# Tuning a minibinder against an Enterobacter fimbrial protein

Target, an Enterobacter fimbrial protein: MGTISVPETCTINAGQIIQVNLGDVGAGRFGAKGQKPEGYTPVTTSAPVTCNDAAAQRNVKVSLAATPSAGLNTAIRTSNPDVGVVVTDVNDRVVQPNVGTLPLRLTSNGAGRNDGTVTMKAFPVSTTGRPPAHGNFSATAAITVTFD

Starting binder, 79 residues: QRIRGKGLEIILKEDLEEIVELLKKYKGSDDFRYNFDPDTGALIIYYNDKPVEKLKSFQEILEFLEKLRKEVEEKEKKQ

In silico complex, binder last:
Amino acid sequence: MGTISVPETCTINAGQIIQVNLGDVGAGRFGAKGQKPEGYTPVTTSAPVTCNDAAAQRNVKVSLAATPSAGLNTAIRTSNPDVGVVVTDVNDRVVQPNVGTLPLRLTSNGAGRNDGTVTMKAFPVSTTGRPPAHGNFSATAAITVTFD
Amino acid sequence: QRIRGKGLEIILKEDLEEIVELLKKYKGSDDFRYNFDPDTGALIIYYNDKPVEKLKSFQEILEFLEKLRKEVEEKEKKQ
Repeated sequence: MGTISVPETCTINAGQIIQVNLGDVGAGRFGAKGQKPEGYTPVTTSAPVTCNDAAAQRNVKVSLAATPSAGLNTAIRTSNPDVGVVVTDVNDRVVQPNVGTLPLRLTSNGAGRNDGTVTMKAFPVSTTGRPPAHGNFSATAAITVTFD
Repeated sequence: QRIRGKGLEIILKEDLEEIVELLKKYKGSDDFRYNFDPDTGALIIYYNDKPVEKLKSFQEILEFLEKLRKEVEEKEKKQ
């Protein structure tokens, strides 16, 4: 005696890691703390999303969980402490780690599932306001889908 | 003088939660939990508050999840 509900479930990027390759950047291109490097085009990454029928036509958010850079909470910490990664939405609004969200609209695919695309931009930044130490950098984050 | 970005790796948090749910199903116990470190990408799985798995990268996490999916599917077919 009760209502049986089906929880919302989604698959993002066909169940694969989303990889955002930021490329090489000359250290002299980095400017003020948190500033996009001069001449750098943010890397756009899109990942398909498919959700079950329980997610139909819902307003959906994508949250970003990551360790912020020391002294720069708008950026994700990387293996190079002089470098952070800023993530934005398509309108260049910063998605602050553990605070911001990316919008996601789901539309019915006519076969009992709902599809959308999550799109983000990313670029490296100086965490100090000085040219970063040379070398490799890498970062990790988690995303989650939340429903209204 | 070059800053070389291997980049940003992003995992779906629900995949981490699925690992725990599949372990509960596979072992028939609710005593699993995890700790995920987003700074390193490492996952530690606990059973009764004792660490039973350490997965040190997103690649290891997804490989473990895929192995676990297959094990649960095989167990369910035999039942």

The binder's first strand lies between target I18–V20 and A139–I143, hydrogen-bonding to both backbones. Binder L8 and I10 reach hydrophobic target side chains, while binder P38 and D39 meet target A66 and T67. All structures and binding effects here are computed, not measured. Every mutation is in the binder, and each variant is built on and compared with the best design so far.

## Variant 1

Are G5->K and E9->L a predicted improvement or a regression?

Neither, so the starting design stays. L9 keeps glutamate's backbone bonds and its contacts with target I17 and Q19. K5 loses glycine's bond to target G23, and binder residues 1–3 lose backbone bonds, while binder K6 gains one to target L22.

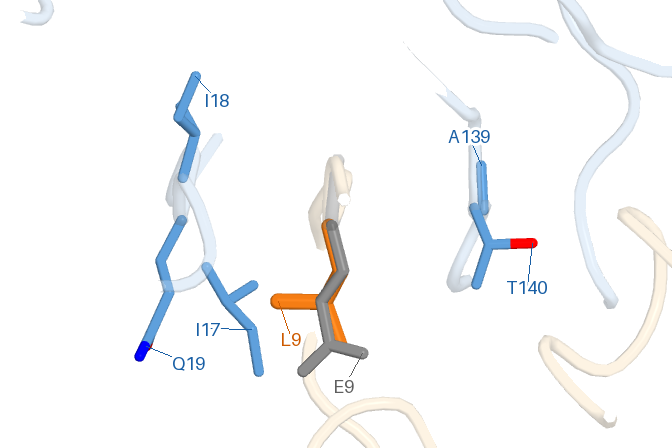
E9->L near target I17 and Q19, with the old side chain gray, the new orange and target residues blue. Each close-up shows one of several predicted models, with close polar atoms joined by dashes; the text goes by what most predictions agree on, which may be fewer bonds.

## Variant 2

Would I regret ordering L8->V with F58->Y?

Probably; predicted binding worsens. The shorter V8 reaches target V85 but loses side-chain contact with V20, I76 and T140, perhaps underfilling the pocket. Y58 adds a hydrogen bond to the backbone of target A141, but the pair still falls short.

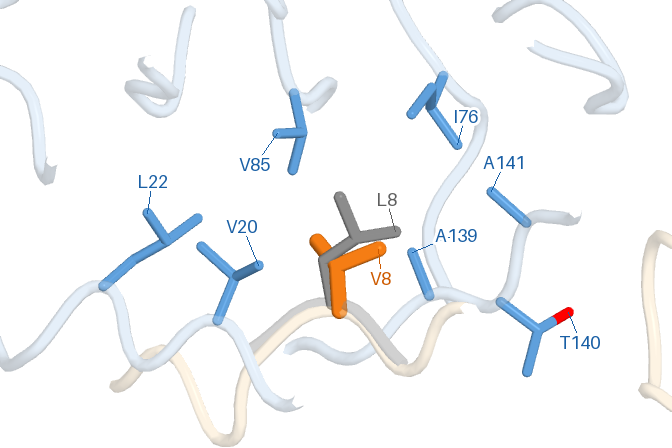
L8->V among target V20, I76, V85 and A139.

## Variant 3

Do R2->K, I11->K and Q59->W leave the target held more firmly?

No, far less firmly in the prediction, which yields no reliable complex. R2 lay against target G26, I11 against A142, and Q59 grazed I17. A charge at 11, within the paired strand, is a plausible but unproven cause.

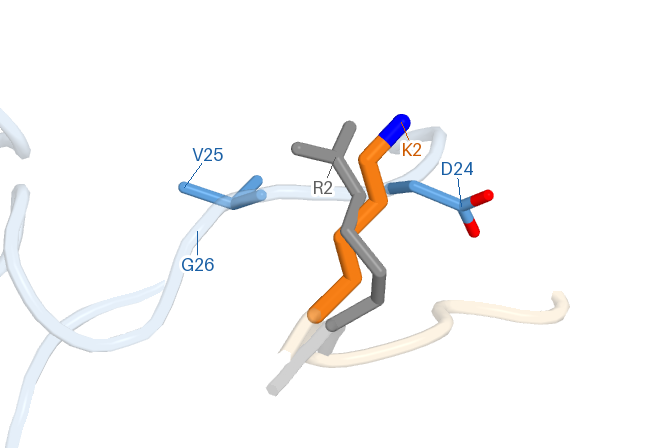
R2->K beside target D24, V25 and G26.

## Variant 4

How do D39->N, G41->Y and Q59->H alter recognition?

Predicted recognition worsens. N39 adds a hydrogen bond to target T67, Y41 rests against T140 where glycine hardly reached, and H59 still only grazes I17. These contacts do not explain the decline.

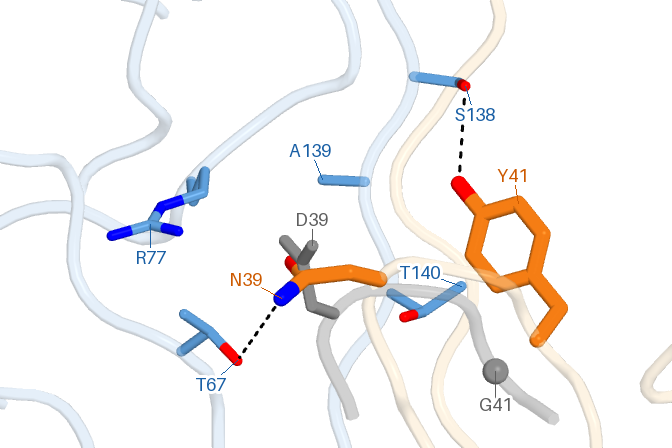
D39->N and G41->Y near target T67, R77 and T140.

## Variant 5

Is E14->P with D39->S affinity-enhancing, affinity-reducing or neutral?

Strongly affinity-reducing by prediction, with no trustworthy placement. E14 hydrogen-bonded to target T144 and the V145 backbone, which proline's side chain cannot do, and proline may also disturb the first helix. S39 removes the acid beside target T67.

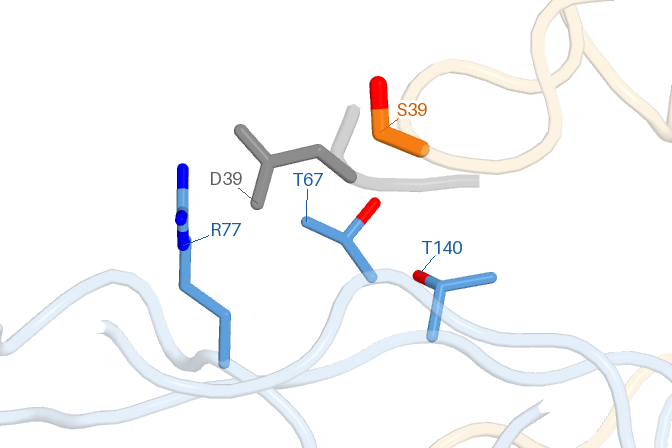
D39->S near target T67, R77 and T140.

## Variant 6

Is there any binding benefit from G5->K, K6->N and L8->I?

Yes, a predicted benefit, and all three carry forward. K6 offered only backbone bonding to target F137; N6 hydrogen-bonds to D24 and the backbones of L22, G23 and F137. I8 preserves leucine's contacts. As in variant 1, K5 accompanies lost backbone bonds at binder positions 1–3 and 5. Asparagine's network is an attractive explanation, though not isolated.

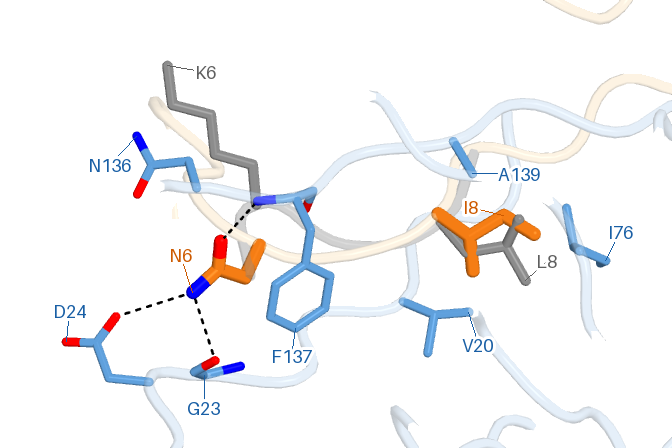
L8->I and K6->N with target V20, G23, D24, I76 and F137.

## Variant 7

Are P38->D and D39->N an improvement or a regression?

A predicted regression. In the best design so far, D39 forms a salt bridge with target R77; neutral N39 makes no lasting contact. D38 bonds to target T67 and R77 but gives up proline's contacts with A66 and T140. Moving the acid along the loop apparently does not replace the original arrangement.

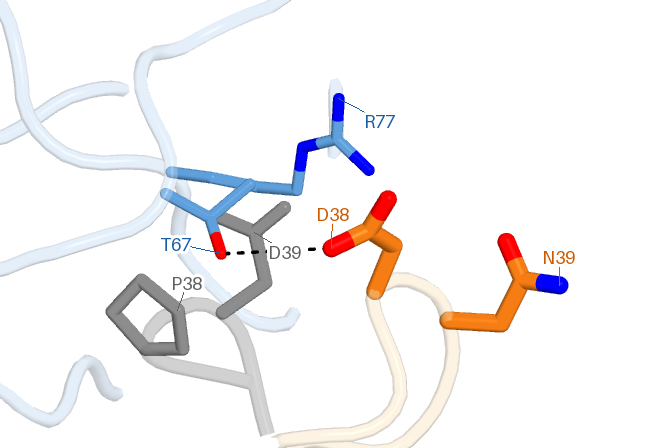
P38->D and D39->N near target T67 and R77, with the old binder laid onto the new pose.

## Variant 8

Would I regret ordering I10->M, L12->S and D39->E?

No, predicted binding improves, and this becomes the best design so far. Flexible M10 retains target L64, M120 and I143, shedding side-chain contact with I18 and A141. S12 keeps target I12 but loses I143. The longer E39 preserves the salt bridge and also lies against target R77, while binder residues 39 and 41 gain backbone bonds to T140. The credit cannot be divided.

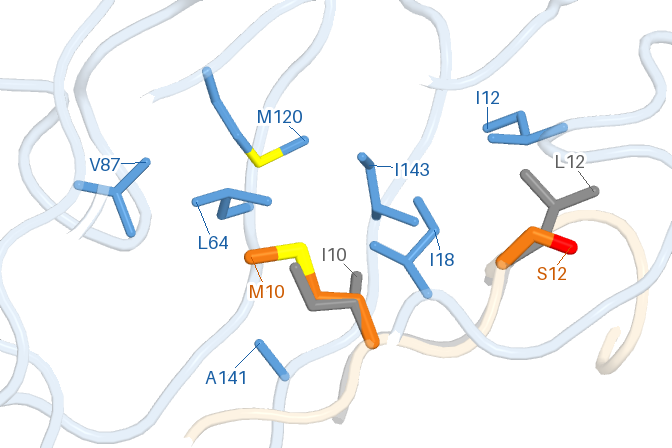
I10->M and L12->S among target I12, L64, M120 and I143.

## Variant 9

Do N6->F, I11->D and E39->W hold the target more firmly?

No, the modelled hold is far weaker, with no dependable pose. F6 lacks the amide that bonded to target D24, D11 charges the strand paired with A141 and I143, and W39 cannot form the R77 salt bridge. Any could contribute.

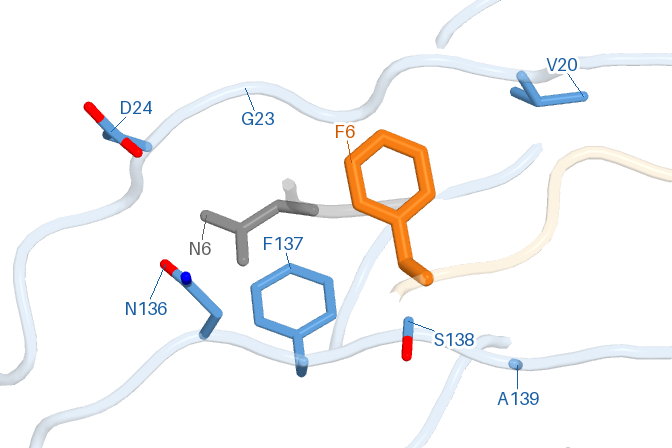
N6->F near target G23, D24 and F137, with the variant laid onto the earlier design's pose.

## Variant 10

How do K13->Q, D15->L and P38->R alter recognition?

Predicted recognition becomes much worse. Q13 keeps lysine's contacts and adds a bond to target V145, while L15 remains marginal. R38 trades target A66 and T140 for A65, T67 and N98. Binder E14 also loses T144, and I8 loses I76, suggesting a disturbed fit beyond the mutated positions.

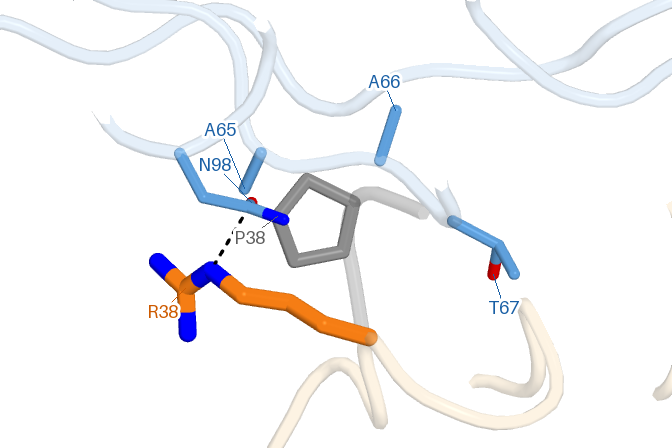
P38->R near target A65, A66, T67 and N98, with the old binder laid onto the new pose.

## Variant 11

Is the N6->V, F36->W and F58->V variant affinity-enhancing, affinity-reducing or neutral?

It is predicted to reduce affinity sharply. V6 bonds through its backbone but cannot reproduce asparagine's side-chain bonds around target D24. W36 spreads from target A142 to A141, while the smaller V58 keeps I17 and loses T140. The losses at 6 and 58 are both suspects.

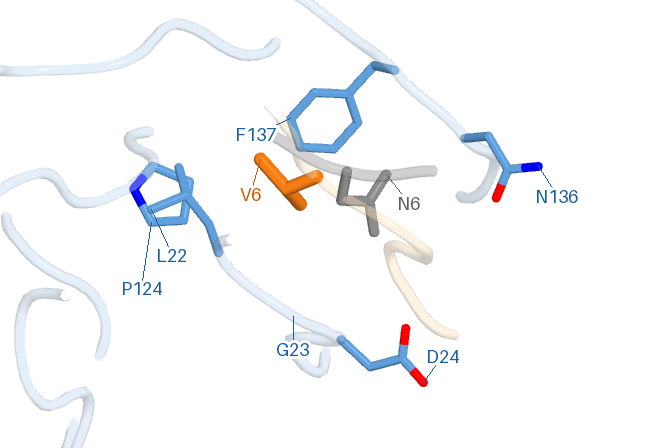
N6->V beside target L22, G23, D24 and F137.

## Variant 12

Is there any binding benefit from M10->E, E39->K and F58->M?

None; they are a large predicted liability, leaving the binder's position uncertain. E10 would bury an acid among target L64, M120 and I143, and K39 would face the like charge of R77. M58 removes the ring that covered target I17 and T140.

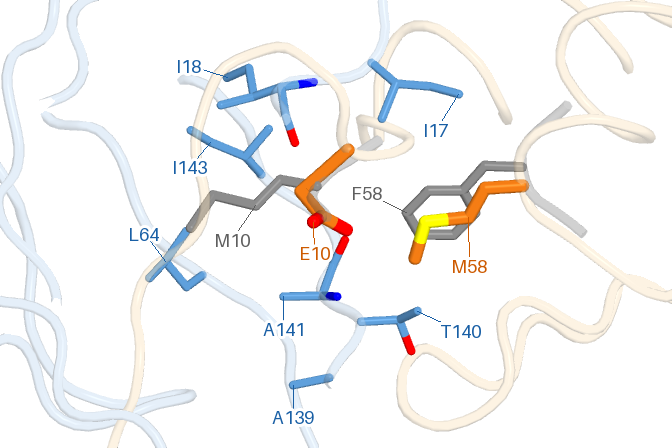
M10->E and F58->M near target I17, L64, T140 and I143, with the variant laid onto the earlier design's pose.

## Variant 13

Are I11->E and K13->G an improvement or a regression?

A large predicted regression, although both positions keep their backbone bonds. E11 gains contact with target I17, while G13 loses T144. Binder I8, S12 and P38 also lose contacts. A charge beside hydrophobic surface, or glycine loosening the helix, might be responsible.

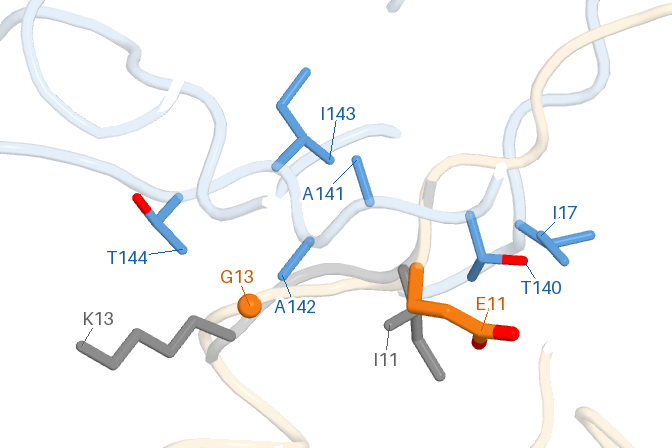
I11->E and K13->G near target I17, A141, I143 and T144.

## Variant 14

Would I regret ordering E14->F, D15->Y and E39->H?

Probably; computed binding is worse. F14 touches more of the target, including C10 and I12, but forfeits hydrogen bonds to T144 and V145. Y15, replacing a marginal aspartate, bonds to the target I12 and G15 backbones. H39 still touches R77 but has no salt bridge. The added contact seemingly cannot offset those polar losses.

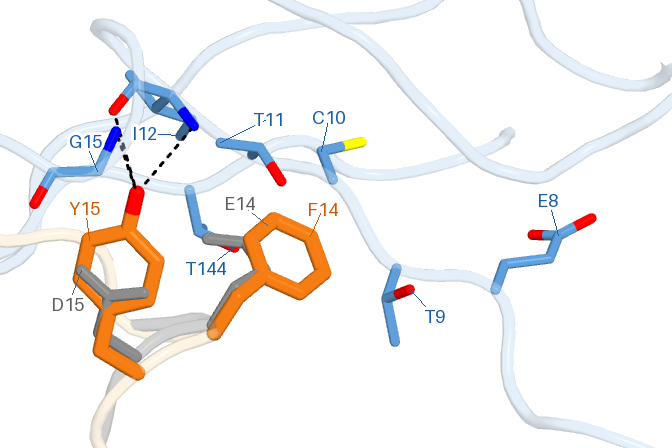
E14->F and D15->Y near target C10, I12, G15 and T144.

## Variant 15

Do R4->M and E17->D leave the target held more firmly?

Yes, the model predicts so, and both carry forward. R4 only brushed target Q19 and N21, whereas M4 settles against N21. Neither acid at 17 makes lasting target contact, so methionine is the likelier contributor, though it is not tested alone.

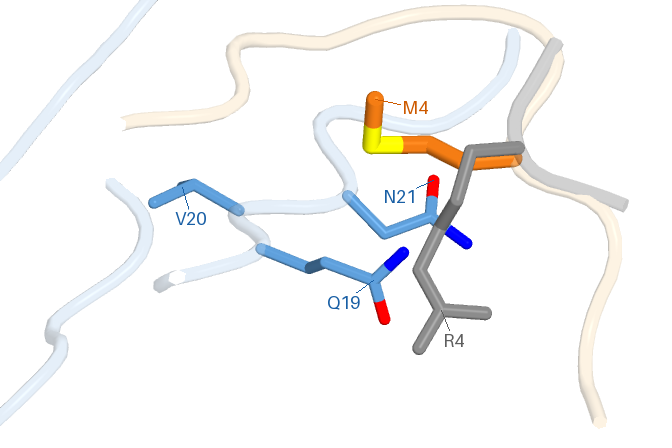
R4->M beside target Q19, V20 and N21.

## Variant 16

How do R2->N and E9->L alter recognition?

Predicted recognition is essentially unchanged, and neither is kept. Position 2 stays off the target. L9 loses glutamate's hydrogen bond to target Q19 but keeps its other contacts. Together with variant 1, this suggests the charge at 9 is dispensable.

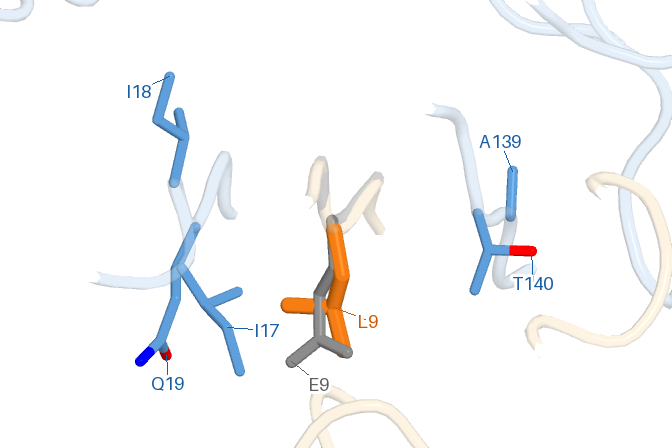
E9->L beside target I17, Q19 and A139.

## Variant 17

Is I3->N with E66->Q affinity-enhancing, affinity-reducing or neutral?

Neutral by prediction, so neither is kept. Neither position engages the target steadily before or after, and binder M4 gains contact with target V20 without evident benefit.

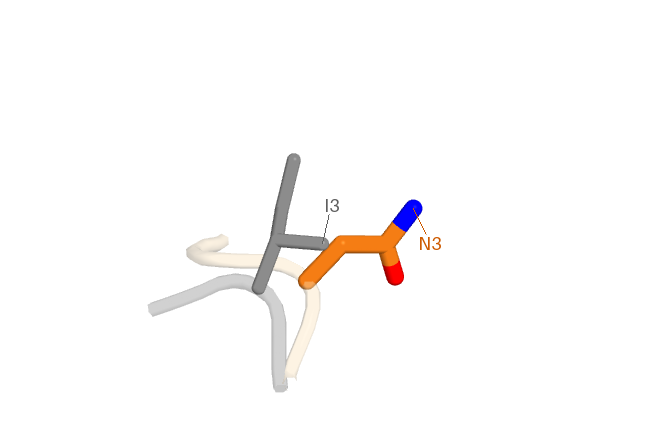
I3->N, with no target residue close enough to be drawn.

## What this target favors

The best design overall is variant 15: QRIMKNGIEMISKEDLDEIVELLKKYKGSDDFRYNFDPETGALIIYYNDKPVEKLKSFQEILEFLEKLRKEVEEKEKKQ

It carries R4->M, G5->K, K6->N, L8->I, I10->M, L12->S, E17->D and D39->E. Its interface is modelled with confidence, and its predicted binding is far better than the starting design's.

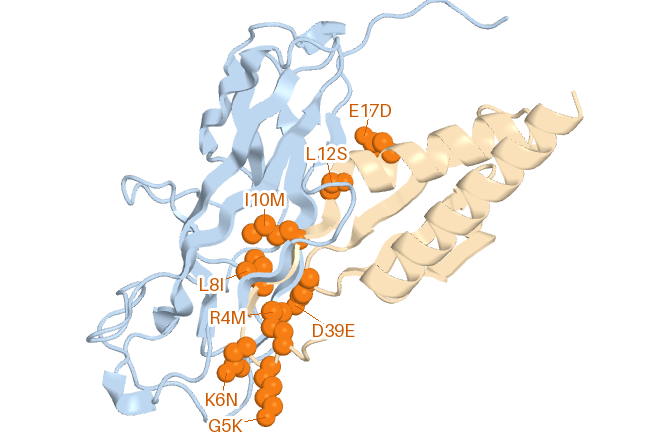
The final complex, with the target pale blue, the binder pale orange and side chains that differ from the start as orange spheres.

Since mutations arrive in groups, individual preferences are inferences. The predictions favor backbone pairing along binder positions 6–13, with isoleucine or leucine at 8 against target V20 and I76, and a hydrophobic residue such as methionine at 10 against L64, M120 and I143.

Around this strand, they favor asparagine at 6 bonding to target G23, D24 and F137, glutamate at 14 bonding to T144 and V145, and an acid at 39 facing R77. Binder M4, K13, P38 and F58 support the edges, against target N21, T144, A66 and I17 respectively. Positions 2, 3, 9 and 66 appear tolerant in the final design.

The predictions discourage charges at 10 or 11, hydrophobic replacements at 6 or 14, valine at 8, losing the acid at 39, and replacing K13, P38 or F58. Extra contacts alone do not reliably improve modelled binding.